Q: The target is a phage P1-related protein from the Parcubacteria group, possibly one domain of it: MSQKPKWISPIIELTSFNGDAVKYLDHLFSIFKKDFIDKPCKLDGKVIVFDKRLLNGKPEGFWHVTSSLDKRTKQRTPDMRRCERLPWIKGIIENQHDTVVLSWRNDRDGEKRLLLFLESEDFLVVLGEKKTVFILITAIYVDNPAQKAKLLKEYKAKAAPVN

The starting design is an 82-residue minibinder: GASAEAFAAFEREAQAEIRRLIRRYKKAERRDGDDEDSRRRRRRLREDILNRLFNWSFRLVQGGGRSSESEREYQSHFRAFQ

Computed backbone of the complex, before any changes:
Amino acid sequence: MSQKPKWISPIIELTSFNGDAVKYLDHLFSIFKKDFIDKPCKLDGKVIVFDKRLLNGKPEGFWHVTSSLDKRTKQRTPDMRRCERLPWIKGIIENQHDTVVLSWRNDRDGEKRLLLFLESEDFLVVLGEKKTVFILITAIYVDNPAQKAKLLKEYKAKAAPVN
Amino acid sequence: GASAEAFAAFEREAQAEIRRLIRRYKKAERRDGDDEDSRRRRRRLREDILNRLFNWSFRLVQGGGRSSESEREYQSHFRAFQ
């Protein structure tokens, strides 16, 4: 299979916590705290901020990058593929200029976004771009080939030089 | 109450689906070949099972129907998957 970048850590699996979701999520939050609270991650001199409102004792920003919305129930639930890759978010941001990270901008609902896609590992980080900060919006494990093709098409359209 | 009944219904559905998927996964593991389609199908089954176990474990703590019996049932299913 393709080589992972040297700056990518191993995924963190629920099985290492004997299936205990609380211990698992608490461990993931300790990483989130280290990466975005204690020594805040930066991109291009701008600090990465997140929604600090608490839900179940953890910031909304943490849930945004570890959970997905169930379309039927409208309920956000933890997403294991995102949880497993939480430590990659800082790595991708800090290595955004590595050629393995596809980078482009789009506009969604009037908001500027910076997309950082580790294509070989199907992991996408989405940041909101503001004047003085970036907002950590979400992180997505892209397991749908049609969705991946759509992302790559957008990348080609928005990242390509104009001749 | 109604909350405990709703959680019990969720738990029964989760257990039934998890058992069904584990049986399919173990059957596929023994019978399917090592071609890419077969490996992809087994991987998707594994991921689906793990995600359902994760959501169950999360709901045991967050929902209000937690009991030692529910925890033992969860762990039994988790170990059976291992």

How does it sit?

A: All structures and outcomes here are predictions, with no measurements behind them. On binder helix 2, F54 nestles among target L14, A21, Y24, L25, P78, M80 and C83, flanked by binder L50 and F58. Binder R46 and E47 form salt bridges with target E13 and R81 respectively, while binder N51 and S57 hydrogen-bond to the target backbone. From helix 3, Y74 and F78 cover the target loop around G19.

Q: Is binding better after F58→V, or not?

A: Not better; it is predicted to be about unchanged. Valine keeps target P78 but loses L25 and W63, suggesting those contacts are dispensable. The starting design stays.

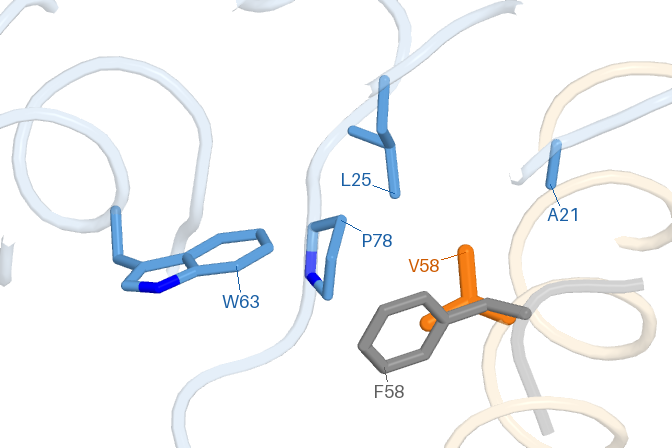
F58→V by target A21, L25, W63 and P78, with the old side chain gray, the new orange and target residues blue. Throughout, dashed lines are the polar contacts of just the one model drawn; the description keeps to bonds found in a majority of the models.

Q: Does E47→R + F78→L strengthen or weaken the complex?

A: It is predicted to weaken it, and no reliable pose emerges. Arginine may repel target R81, the glutamate's partner, and leucine may cover target T15, N18 and G19 less well. Neither is kept.

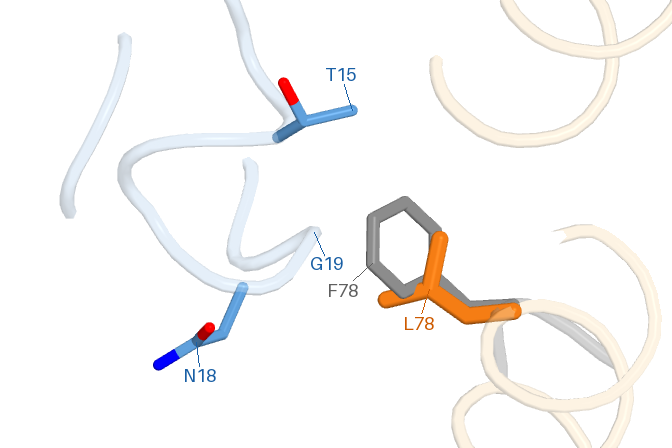
F78→L, laid onto the earlier pose, by target T15, N18 and G19.

Q: After E47→M + L50→Q, does the binder attach better?

A: Yes, it is expected to. Methionine trades the salt bridge for packing against target R81 and Y141. Glutamine leaves target T15, stays against M80 and adds a hydrogen bond to R81, which leucine cannot make. Binder E17 also pairs with target R72. Either substitution could be responsible, and both enter the best design so far.

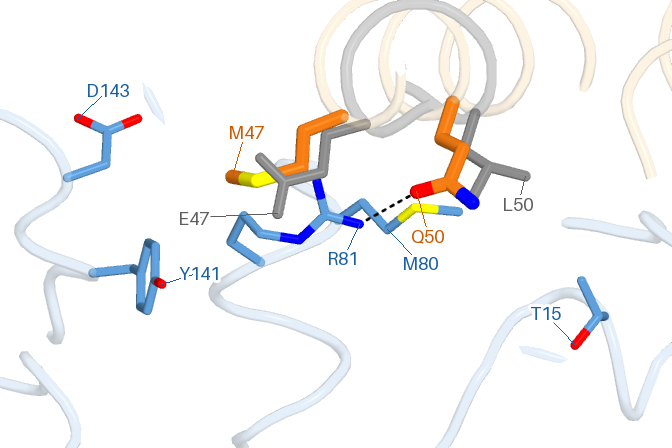
E47→M + L50→Q by target T15, M80, R81 and Y141.

Q: Would Q50→L + F58→W leave binding unaffected?

A: No, predicted binding drops. Leucine loses the hydrogen bond to target R81 and only grazes the surface, while tryptophan meets the same target L25, W63 and P78 as phenylalanine. The lost polar contact may matter, but so may the added bulk. Both are discarded.

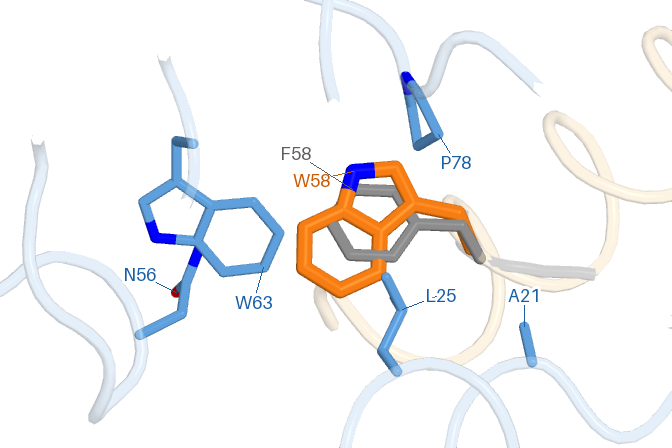
F58→W by target L25, N56, W63 and P78.

Q: How does E17→D + F78→Y affect recognition of the target?

A: Modelled recognition looks essentially the same. The shorter aspartate, on helix 1, loses the salt bridge to target R72, which seems expendable. Tyrosine keeps a ring on the target loop, at N18 and G19. Neither carries forward.

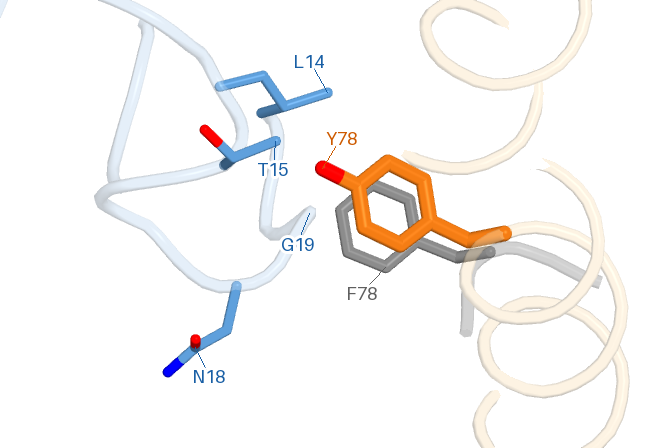
F78→Y by target L14, T15, N18 and G19.

Q: Will the target be bound less tightly after Y74→Q + Q75→N?

A: Yes, far less tightly, by prediction. Binder Y74 packs against target G19 and bonds to its backbone, and binder Q75 bonds to the backbone of target N18. Neither replacement holds a lasting contact, so helix 3 probably loses its grip on the loop. The pair is dropped.

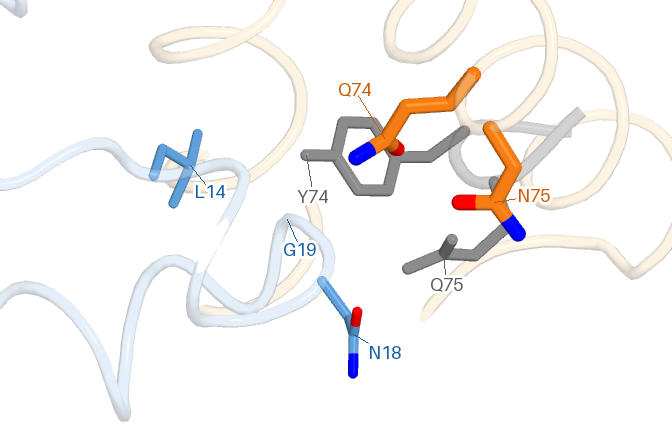
Y74→Q + Q75→N by target L14, N18 and G19.

Q: Is binding better after S57→H, or not?

A: Better, the predictions say. Histidine gives up serine's backbone bond to target G19, keeps the one to A21 and lays its ring against D20 and A21, which plausibly explains the gain. Binder Q50 switches its hydrogen bond from target R81 to E13, which also pairs with binder R46. H57 joins the best design so far.

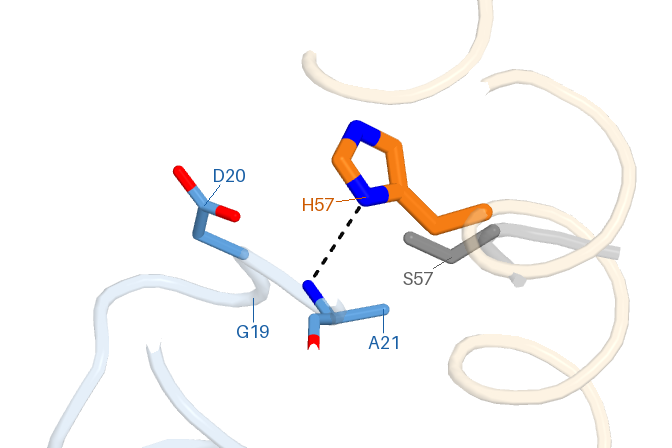
S57→H by target G19, D20 and A21.

Q: Does N51→Q strengthen or weaken the complex?

A: Neither, as modelled. The longer amide reaches the backbone of target P78 as well as M80, but binder R46 and Q50 lose their bonds to target E13, perhaps cancelling the benefit. N51 stays for this round.

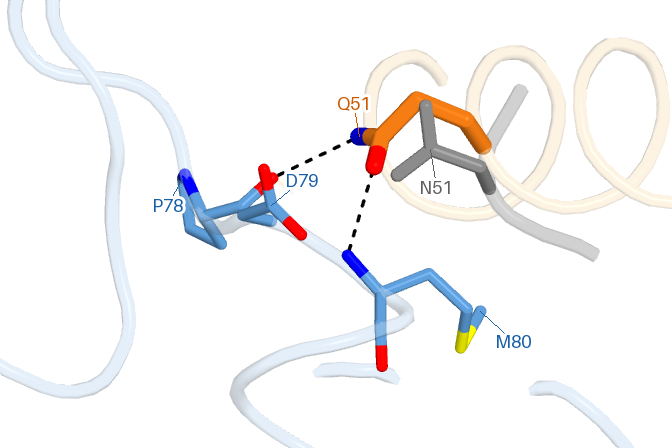
N51→Q by target P78, D79 and M80.

Q: Does the binder attach better with L53→V + Q62→Y?

A: No, it is predicted to attach far less well. Valine loses a faint contact with target L14, while tyrosine settles against target L25 and N56. The binder shifts and its bonds to target E13 disappear, so the new packing may come at the expense of the overall fit. Neither is retained.

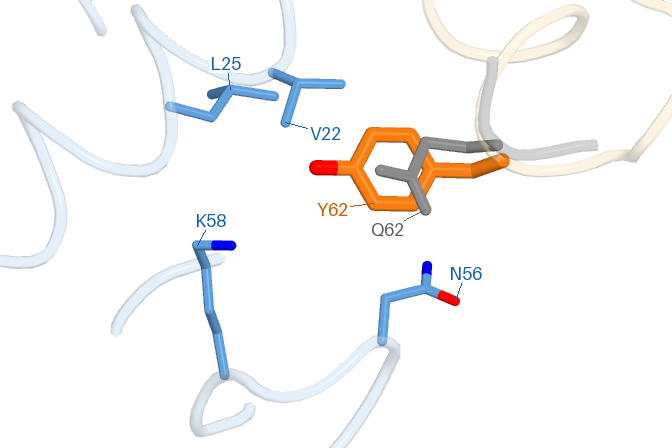
Q62→Y by target V22, L25, N56 and K58.

Q: Is it true that R44→Q would leave binding unaffected?

A: Yes, predicted binding is essentially unaffected. Glutamine removes a positive charge near target R81 and finds no stable partner. That repulsion apparently costs little, and binder R44 remains.

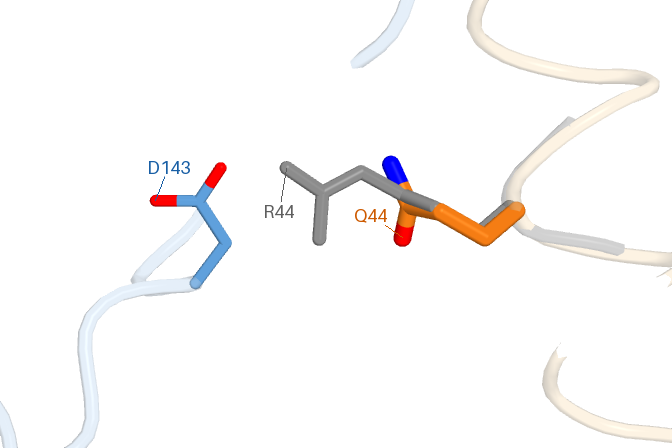
R44→Q by target D143.

Q: What does F58→L + R59→K do to recognition?

A: Computed recognition is much the same. Leucine still touches target L25 and P78 and adds A21, so an aromatic ring seems unnecessary here. Neither residue at binder position 59 engages the target steadily. The best design so far is unchanged.

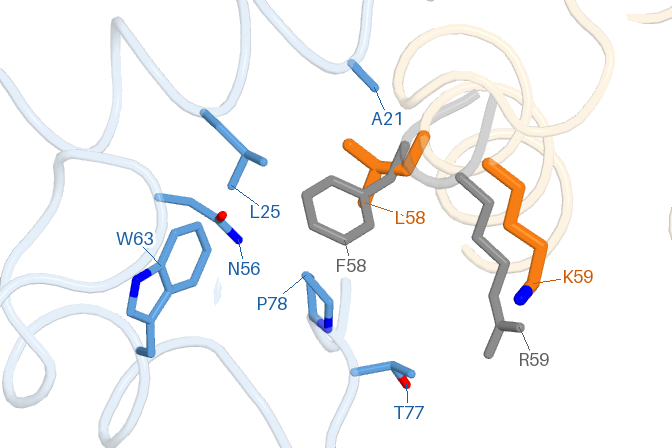
F58→L + R59→K by target A21, L25 and P78.

Q: Will the target be held less tightly after N51→Q + F58→L?

A: No, more tightly, according to the prediction. Glutamine bonds to the backbone of target P78 and M80 while packing against M80, and leucine rests on target A21 alone. Neither helps in its earlier round, so they seem to cooperate, though the contacts don't show how. Both join the best design so far.

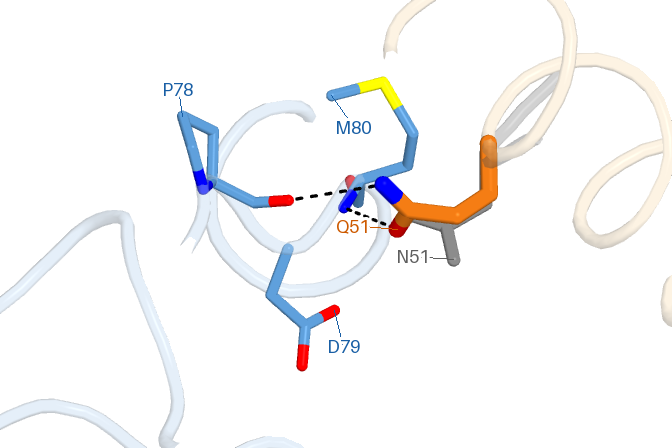
N51→Q by target P78, D79 and M80.

Q: Is binding better after Q50→G + F78→K, or not?

A: It is predicted to be far worse, with no dependable placement of the binder. Glycine removes the side chain that bonds to target E13 and the L14 backbone, and may loosen helix 2. Lysine puts a charge where a ring covers target T15, N18 and G19. Their effects cannot be separated, and both are dropped.

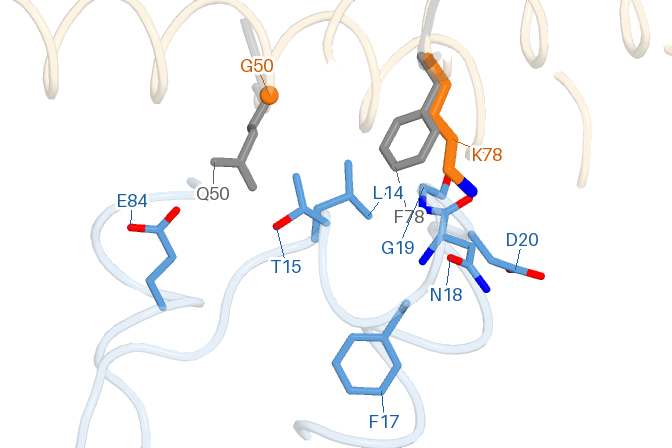
Q50→G + F78→K, laid onto the earlier pose, by target L14, T15, N18 and G19.

Q: Does E36→G + Y74→I strengthen or weaken the complex?

A: It greatly weakens the modelled complex. Isoleucine only brushes target G19 and lacks a hydroxyl to bond with its backbone. Binder R46 and Q50 also lose their bonds to target E13. Binder position 36 has no lasting contact, making the tyrosine's loss the likelier cause, though glycine could destabilise helix 2. Neither is kept.

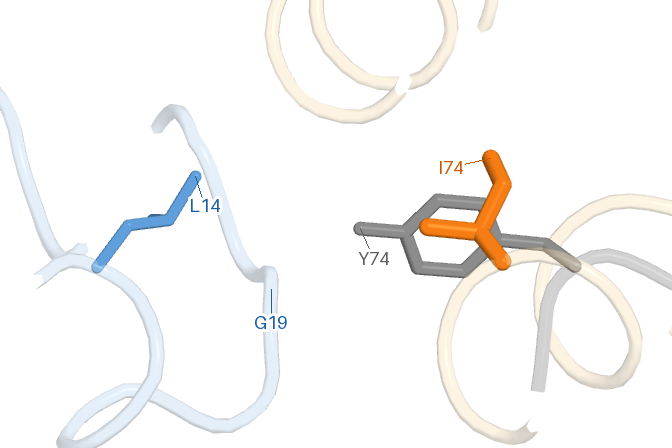
Y74→I by target L14 and G19.

Q: After F54→L, does the binder attach better?

A: No, it is expected to attach about as before. Leucine keeps target L14, A21, P78 and M80 but loses Y24 and L25. Binder L58 picks up target L25 and P78, possibly compensating. The binder keeps F54.

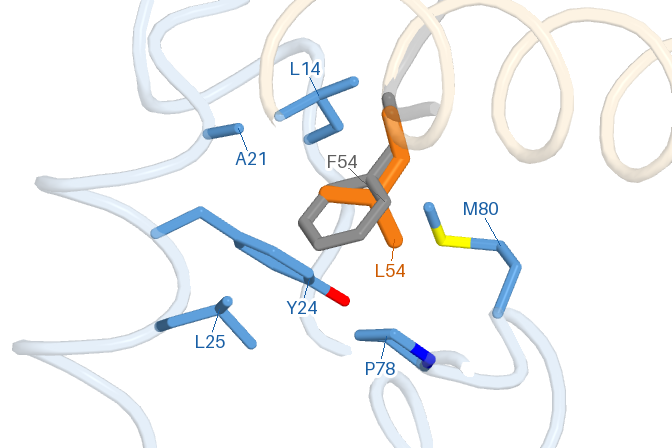
F54→L by target L14, A21, Y24, L25, P78 and M80.

Q: Would R46→L + Y74→S leave binding unaffected?

A: No, predicted binding falls steeply, and the pose is uncertain. Leucine cannot reproduce arginine's salt bridge to target E13 or its hydrogen bond to T15, and serine is probably too short to reach target G19. Either loss could matter, and the pair is set aside.

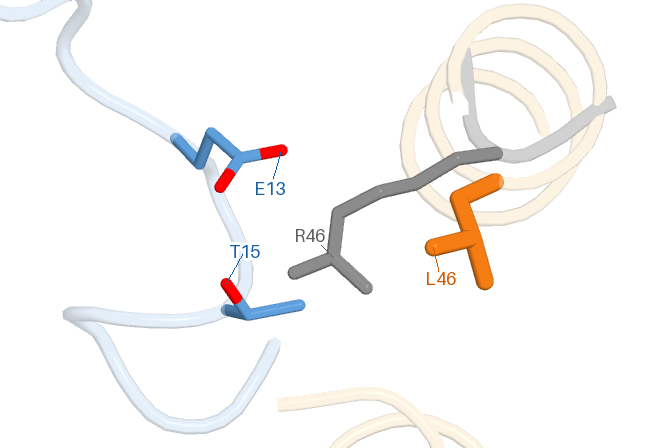
R46→L, laid onto the earlier pose, by target E13 and T15.

Q: How does E36→A affect recognition?

A: Predicted recognition looks the same. Neither side chain holds on to the target, and alanine suits a helix, so there is probably little to gain or lose. Binder E36 stays.

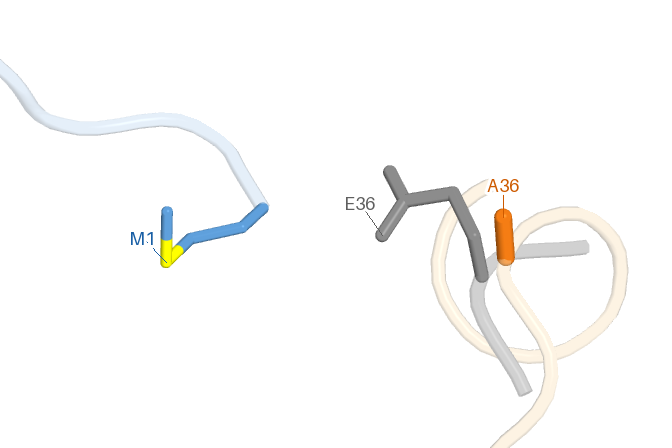
E36→A with target M1.

Q: Will the target be bound less tightly after Q51→V + F78→Y?

A: Yes, less tightly, as computed. Valine still touches target M80, but its side chain cannot bond to the backbone there or at P78. Tyrosine keeps the ring's contacts and adds a bond to the backbone of target T15. Since it is tolerated in an earlier round, valine is the likelier cause. Neither carries forward.

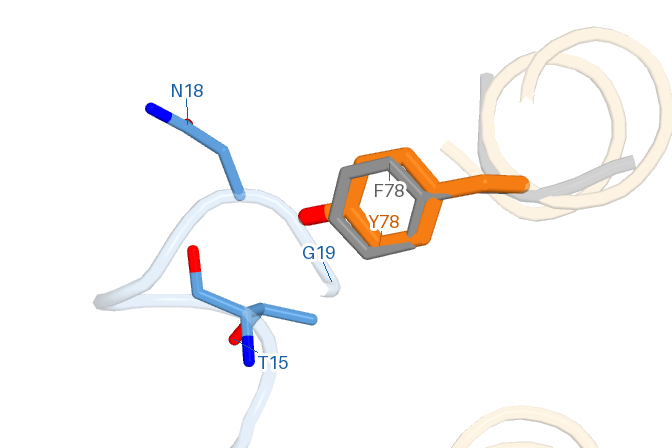
F78→Y by target T15, N18 and G19.

Q: Which design is best overall?

A: The one carrying E47→M + L50→Q + N51→Q + S57→H + F58→L. It is predicted to bind far better than the start, with a confidently modelled interface.

Its sequence is: GASAEAFAAFEREAQAEIRRLIRRYKKAERRDGDDEDSRRRRRRLRMDIQQRLFNWHLRLVQGGGRSSESEREYQSHFRAFQ

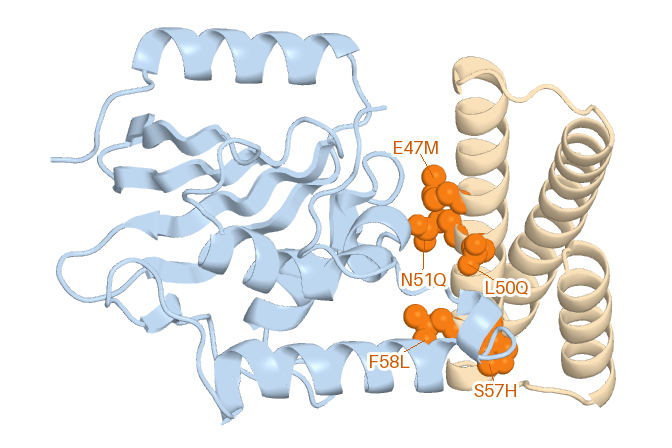
The whole final complex, with the target pale blue, the binder pale orange and side chains that differ from the start as orange spheres.

Q: What does this target want from a binder?

A: The predictions favor a hydrophobic centre surrounded by hydrogen bonds, many to the target backbone. On helix 2, phenylalanine or leucine at 54 fills the patch around target L14, A21, P78 and M80. Leucine suffices at binder 58 and does best alongside Q51, whose amide reaches the backbone of target P78 and M80. Around them, binder H57 covers target D20 and A21, binder M47 lies against target M80 and R81, and binder R46 and Q50 offer polar partners to target E13.

On helix 3, they favor tyrosine at 74 and an aromatic ring at 78, against the target loop around G19. Every variant lacking Y74 fares far worse, although each carries a second substitution.

With the same caution about paired substitutions, the predictions argue against removing the amides at binder 50 and 51, placing positive charges at 47 and 78, or shrinking 53 while enlarging 62.